# Designing a minibinder for pyrophosphatase PpaX

Our target is pyrophosphatase PpaX, from Nitrososphaerota.

Target sequence: MPRLGVIFDLDGTLIKFPEPWIREARREFLNWLVNTFPVDIEAIDELSIPQIIEKVADGDRSMYRLLRGVANSMYVKREMEAAENAAVREGVVELLEELRRMGVSMSIATNNCRDAAILSLDTAGIREYFDCVVSRSDVEEMKPSPEMLLKAAYATNTPLSMGMHVGDSVVDVLAARSIGMMAISVTGGVHSLEKLLPSRPHFIIERPIQLLEILR

Starting binder: MEDKLEKIFEKVREKYKRWRQRGEELLESSEEFSEEQLEEAMYIIKKLSFFKAALSKKNIIALLDDDDD

Computed backbone of the complex, before any changes:
């Protein structure tokens, strides 16, 4: 009999979202950028990091790649710091223990870097529950690309019809739905209910432990 | 007069090319930089930005004084 497989996002889903560290990484990169280039912070403050880098590089491929490398390095630094302070969300350990008892395969698909994802799992004391961890370092494209989900499902021998992705962000829902995988959203992470609803998750729960109400 | 200005631009183009080459060499290893590689990348970017501004004819004399020392 094929087994159910749950592919979890990490930050904001199983562990508390590390918003202060991510905000600091963005602040550090933008401060460095405006001190290096004649760019107005107000013109770029609403843009994503990739959009900002493309704007500053202005068609120069080498500059784009160098800027991306710098941004990534500043984010990795803060991601590692956040990982040292990782803490599970309420009810997560009980959830993972019950899923293990039920024989459900469990894996991670995270846009965090590999080293920080592993450290977060170790710090939070939940690493041994997961058969597979797929990080941004393990893929060519991050979520909302389904690449991470496909890799995790393959590694755990989970048919897509038996898999589900549990996450707190719109990109989690988009990744899962793009391959017909069940998308379960958890509030209390990075995105509010209002932001999640238009992406059309199959279920929305408020606390991770409520996943058991769906599976039982 | 024009000959002197063209020699200045030739030197700036040569320096820009050398820094671009250093950037390419750094990128050959990885876009995930070590602490040393991050510092080198930030320095290369500063130099590329500096000489790119000089090639757009902004502050060319001041840039040459700062760089030749």
């Amino acid at each position: 009999m094929p087994r159910l497989g749950v592919i979890f996002d990490l930050d904001g889903t199983l562990i508390k979202f590390p918003e202060p560290w991510i905000r600091e990484a963005r602040r550090e990169f933008l401060n460095w950028l405006v001190n290096t280039f004649p760019v107005d912070i107000e013109a770029i403050d609403e843009l994503s990091i990739p959009q900002i880098i493309e704007k500053v590089a202005d068609g120069d491929r080498s500059m784009y790649r160098l800027l991306r490398g710098v941004a990534n390095s500043m984010y990795v630094k803060r991601e590692m710091e956040a990982a040292e302070n990782a803490a599970v969300r309420e009810g997560v350990v009980e959830l993972l223990e019950e899923l293990r008892r039920m024989g459900v395969s469990m894996s991670i698909a995270t846009n965090n870097c590999r080293d920080a994802a592993i450290l977060s799992l170790d710090t939070a004391g939940i690493r041994e529950y997961f058969d597979c961890v797929v990080s941004r370092s393990d893929v060519e494209e991050m979520k909302p690309s389904p690449e991470m989900l496909l890799k995790a499902a393959y590694a755990t021998n989970t048919p897509l019809s038996m898999g589900m992705h549990v996450g707190d962000s719109v990109v989690d829902v988009l990744a899962a739905r793009s391959i017909g995988m069940m998308a379960i959203s958890v509030t209390g992470g990075v995105h509010s209910l209002e932001k999640l609803l238009p992406s059309r998750p199959h279920f929305i729960i408020e606390r991770p432990i409520q996943l058991l109400e769906i599976l039982r | 007069m024009e000959d002197k200005l063209e020699k200045i631009f030739e030197k700036v183009r040569e320096k820009y090319k050398r820094w671009r080459q250093r950037g390419e060499e750094l990128l050959e290893s990885s876009e995930e930089f070590s602490e040393e590689q991050l510092e080198e990348a930030m320095y290369i970017i500063k130099k590329l930005s500096f000489f790119k501004a000089a090639l757009s004819k902004k502050n060319i004399i001041a840039l040459l004084d700062d760089d030749d020392d």

Every structure here, and the effect of every change, is inferred from computer predictions rather than measured.

## L to Y at position 27

We begin in the binder's first helix, where L27 rests against the target's R65 and L66. The predicted effect on affinity of putting tyrosine here: detrimental. Y27 keeps R65 but loses L66, and although the binder's R20 now meets the target's S62, its E31 gives up the salt bridges to R65 and R68. The ring probably fits less neatly than leucine, so we keep L27.

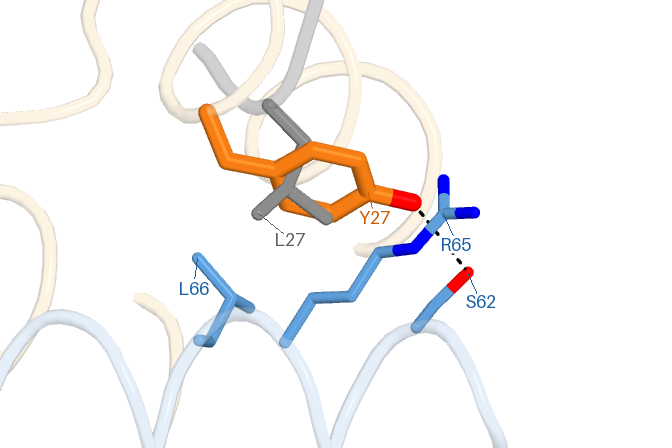
L to Y at position 27 near the target's S62, R65 and L66, with the old side chain gray, the new one orange and the target blue. These views use one predicted model apiece and draw its polar contacts as dashes; the text follows the consensus of the predictions, so the two can differ.

## I to L at position 44

In the binder's second helix, I44 only grazes the target's L66. Introduce leucine and what you get is no real shift in predicted binding. L44 makes no lasting contact, which suggests that little rides on this position. Isoleucine stays.

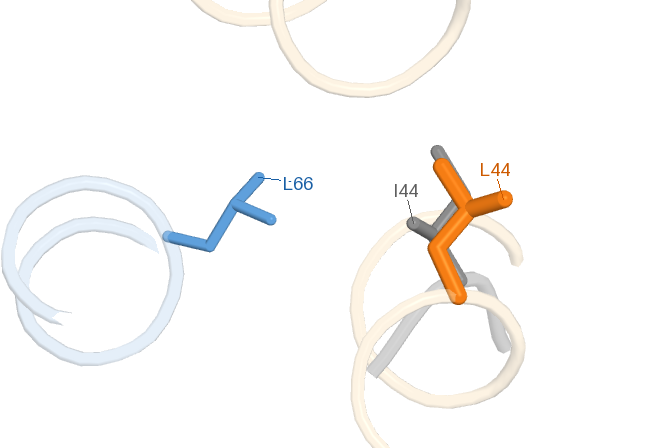
I to L at position 44, beside the target's L66.

## A to Q at position 53

Farther along that helix, A53 has no regular partner on the target. Changing it to glutamine is a predicted gain for binding. Q53 lies against the target's P38, apparently bridging a gap that alanine is too short to cross. We carry it forward.

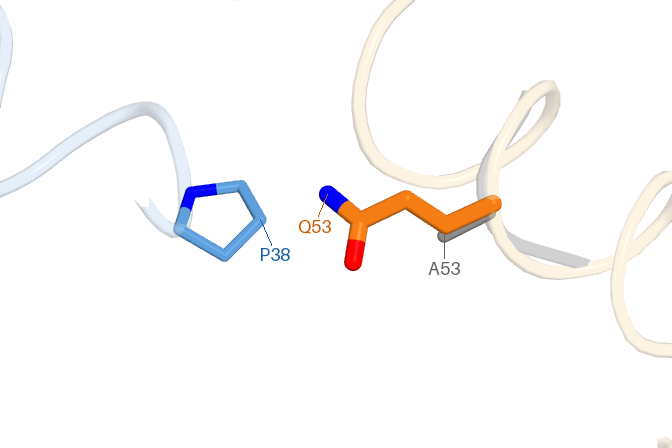
A to Q at position 53, beside the target's P38.

## L to F at position 48

The binder's L48 sits against the target's M63. Carrying phenylalanine instead, the binder is expected to be greatly impaired in binding relative to the best design so far. F48 still meets M63, but neighboring S49 loses its hydrogen bond to the backbone of the target's T36. Perhaps the ring nudges the helix outward. We keep leucine.

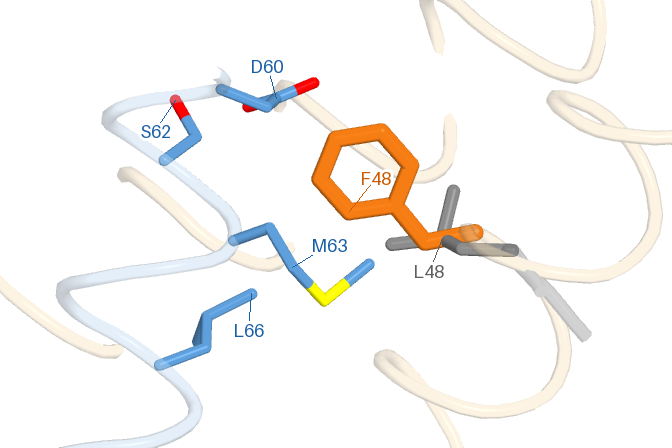
L to F at position 48, with the target's D60, S62, M63 and L66.

## F to L at position 33

Now to the loop between the binder's helices, where F33 covers the target's G69 and V70. When leucine is introduced, predicted binding is sharply weakened. L33 reaches only G69, and a new contact between the binder's R20 and the target's S62 does not compensate. Glycine leaves an open patch on a helix, which a broad ring probably fills better. F33 stays.

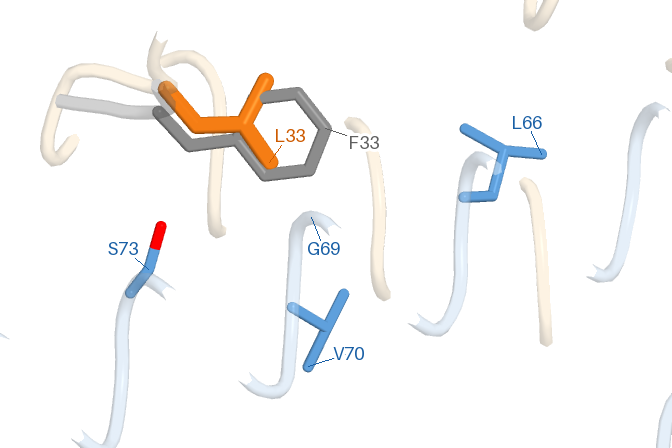
F to L at position 33, with the target's L66, G69, V70 and S73.

## L to W at position 27

Back to L27, against the target's R65 and L66, this time with tryptophan. The computed effect on affinity: strongly detrimental. The binder can no longer be placed reliably, so we have no contacts to read. Taken with the tyrosine result, this suggests that large rings do not fit here, and we drop the variant.

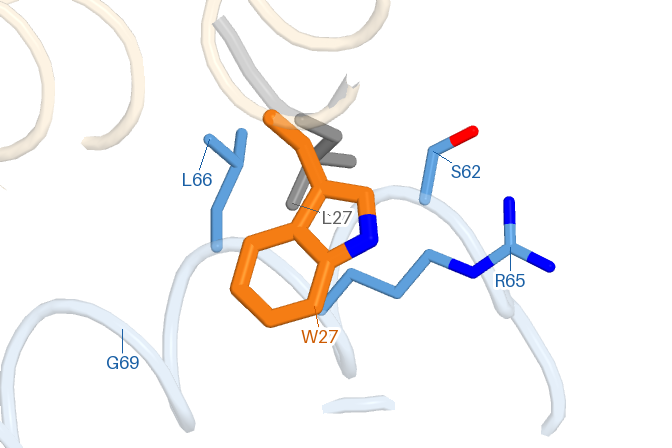
L to W at position 27, with the target's S62, R65, L66 and G69.

## M to F at position 42

The binder's M42 nestles among the target's W32, V70 and M74. Introduce phenylalanine and you get a steep decline in predicted binding. F42 touches the same residues, but the binder's I45 loses the target's L67, and the S49 hydrogen bond to T36 disappears. A rigid ring may prop the helix away where flexible methionine adapts. We keep M42.

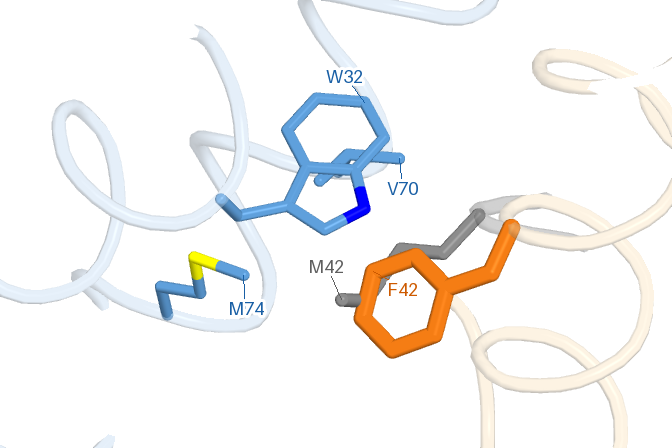
M to F at position 42, among the target's W32, V70 and M74.

## I to L at position 45

One helical turn along, I45 sits in a hydrophobic pocket formed by the target's W32, F37, M63, L66 and L67. Switching to leucine is a modelled gain for binding. L45 loses M63 and holds the rest, so the contacts alone don't explain it. Leucine's different branching, or its greater preference for helices, may help. It joins Q53 in the best design so far.

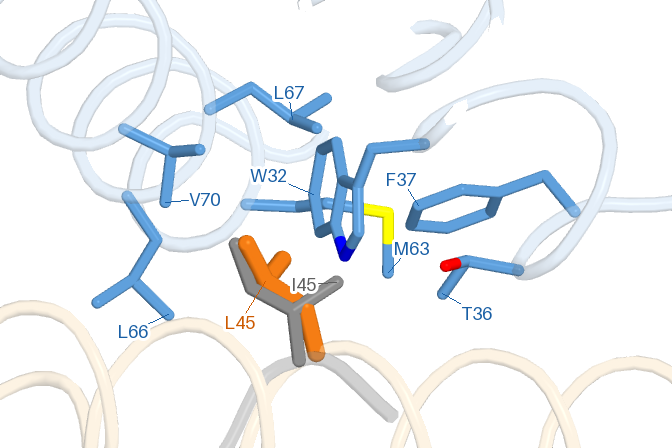
I to L at position 45, with target residues including W32, F37, M63, L66 and L67.

## E to M at position 31

In the binder's loop, E31 forms salt bridges with the target's R65 and R68. Carrying methionine, the binder is essentially unchanged in predicted binding. M31 lies along those same arginines. Remember that arginine has a hydrocarbon stem as well as a charge, so nonpolar contact may stand in for the salt bridges. We leave E31 in place.

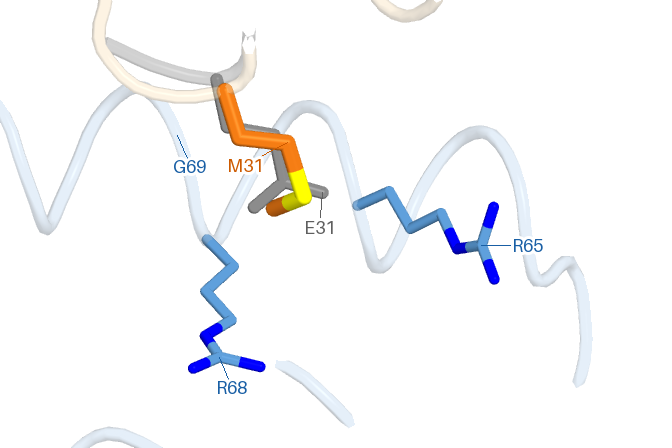
E to M at position 31, with the target's R65, R68 and G69.

## L to F at position 38

Early in the binder's second helix, L38 touches the target's V70 and S73. When phenylalanine goes in, computed binding is left about the same. F38 also reaches M74, so there seems to be room for a ring, but little reward. We stay with leucine.

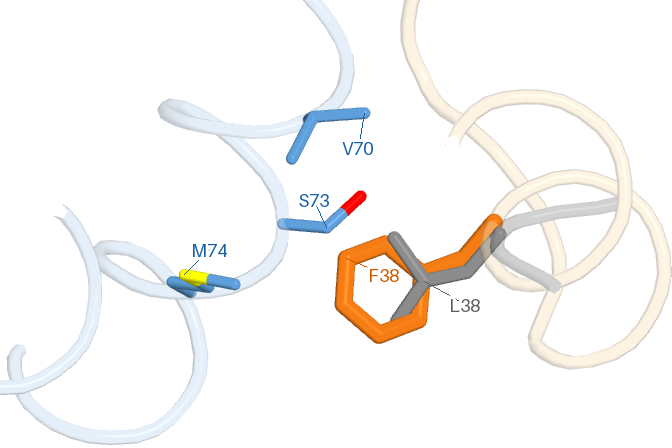
L to F at position 38, with the target's V70, S73 and M74.

## E to D at position 31, S to T at 34, L to I at 45, Q to A at 53

Here the binder's E31 starts paired with the target's R65 and R68, S34 has no steady partner, L45 fills the pocket, and Q53 meets P38. The predicted effect on affinity of changing them together: strongly detrimental. D31 bridges only to R65, T34 stays clear, I45 regains M63, and A53 loses P38. Undoing two earlier gains probably matters, but we cannot apportion the loss. None of this is kept.

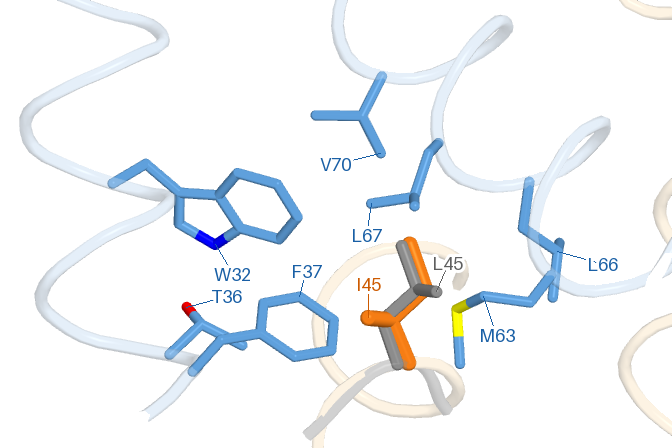
L to I at position 45, with target residues including W32, F37, M63, L66 and L67.

## E to D at position 32

The binder's loop residue E32 just brushes the target's N72 and S137. Introduce aspartate and you get no appreciable shift in expected binding. D32 forms a hydrogen bond to N72, but such a bond may be worth little when water offers a similar one. E32 stays.

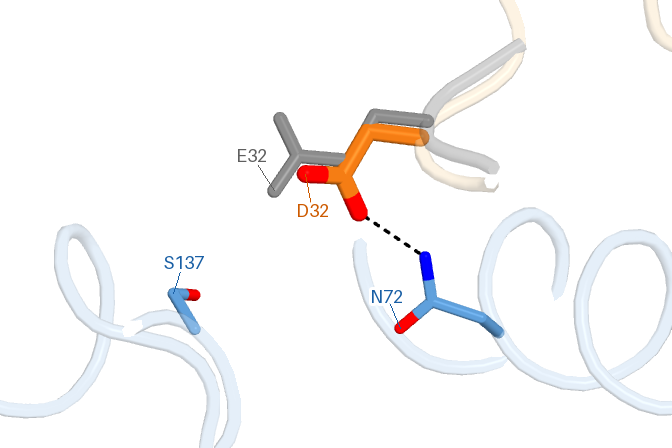
E to D at position 32, near the target's N72 and S137.

## Y to R at position 16, L to A at 27, L to V at 38, A to E at 41

The binder's Y16 hydrogen-bonds to the target's D60, L27 meets R65 and L66, L38 meets V70 and S73, and A41 skims L66 and V70. This set of changes is a large predicted loss for binding. No dependable arrangement of the complex emerges. Shrinking both leucines and putting a charge beside hydrophobic residues could each hurt, though we cannot separate them. We discard the variant.

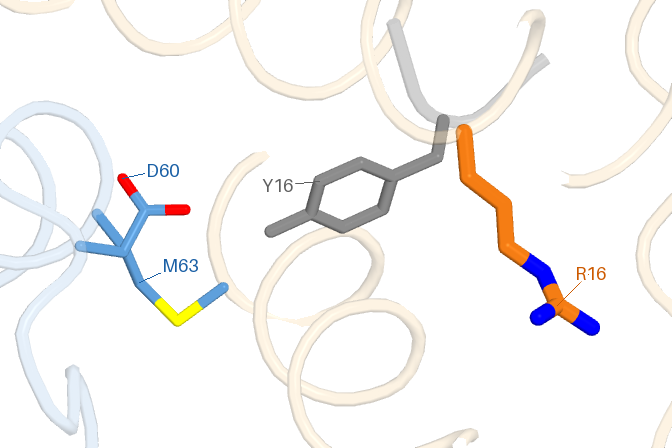
Y to R at position 16, laid onto the earlier design's pose, with the target's D60 and M63.

## S to G at position 30, E to M at 31, L to F at 38, K to F at 46

Beforehand, the binder's S30 has no consistent contact, E31 pairs with the target's R65 and R68, L38 touches V70 and S73, and K46 grazes T36. Carrying all these changes, the binder is predicted to be improved in binding over the best design so far.

G30 now brushes R65, M31 lies along both arginines, F38 adds M74, and F46 still only grazes T36. Elsewhere, the binder's E32 gains a hydrogen bond to the target's S137, while Y16 loses its bond to D60. M31 and F38 were each neutral alone, so the benefit may come from the other changes or from the combination; perhaps glycine lets the loop settle differently. We carry the whole set forward.

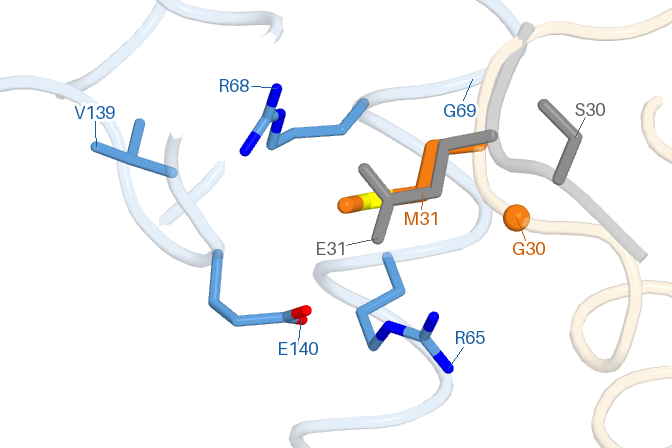
E to M at position 31 and S to G at position 30, with the target's R65, R68, G69, V139 and E140.

## L to D at position 27, M to R at 31, F to G at 38, F to M at 46

The binder's L27 now touches the target's S62, R65 and L66, M31 lines R65 and R68, F38 covers V70, S73 and M74, and F46 skims T36. When these changes are introduced, predicted binding is severely weakened. The binder's placement becomes uncertain. Lost hydrophobic contact and an arginine facing other arginines are plausible causes, but neither is isolated. We keep none of the changes.

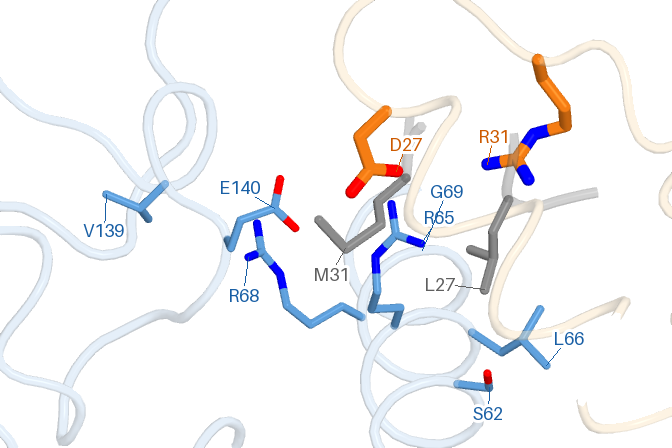
M to R at position 31 and L to D at position 27, laid onto the earlier design's pose, with target residues including R65, L66 and R68.

## L to Y at position 45

The binder's L45 is lodged among the target's W32, F37, L66 and L67. The modelled effect on affinity of tyrosine: strongly detrimental. No trustworthy complex results. A pocket that accepts isoleucine and leucine is probably too tight, or too nonpolar, for a ring bearing a hydroxyl. Leucine stays.

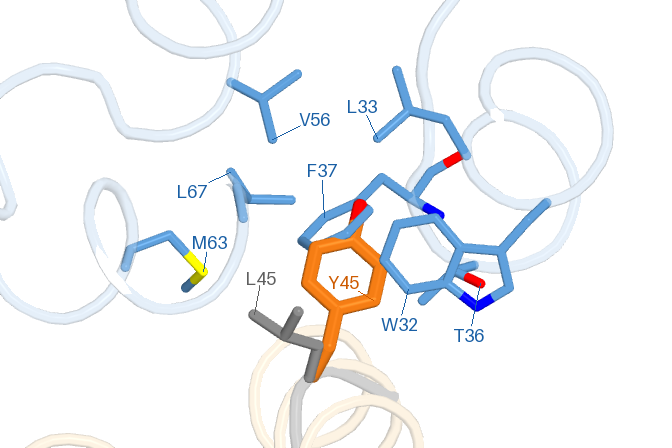
L to Y at position 45, laid onto the earlier design's pose, with target residues including W32, F37, M63 and L67.

## What this target wants

The best design overall carries G30, M31, F38, L45, F46 and Q53. It is predicted to bind far better than the starting binder, with a confidently modelled interface.

Final binder: MEDKLEKIFEKVREKYKRWRQRGEELLESGMEFSEEQFEEAMYILFKLSFFKQALSKKNIIALLDDDDD

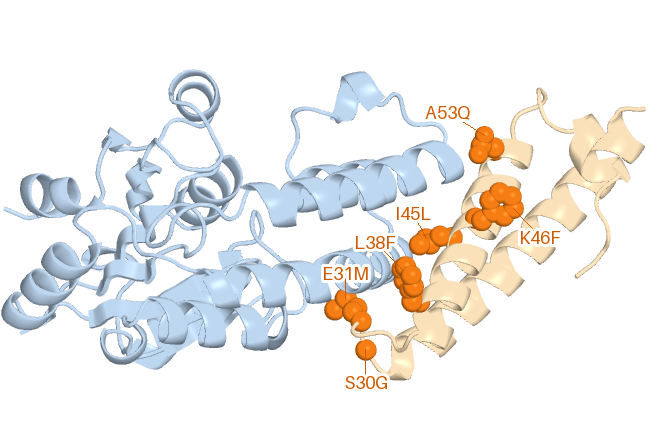
The final complex, with the target pale blue, the binder pale orange and the changed side chains as orange spheres.

So what do the predictions favor? At the center, they favor nonpolar side chains of the right shape: leucine at binder position 45 in the pocket of the target's W32, F37, L66 and L67, methionine at 42 against W32 and V70, and leucines at 27 and 48 against L66 and M63, respectively. They also favor phenylalanine at 33 over the target's G69, and glutamine at 53 reaching P38.

Around that core, the final model has polar links from the binder's R20, E24, E32 and S49 to the target's D60, S62, S137 and T36 backbone, respectively. There is some latitude: glutamate or methionine at 31, glutamate or aspartate at 32, leucine or phenylalanine at 38, and isoleucine or leucine at 44. G30 and F46 are supported only as part of a combination.

The predictions argue against aromatic rings at 27, 42, 45 and 48, against shrinking F33, and against combinations that strip away hydrophobic contacts while adding charge. In these models, fit counts for more than bulk.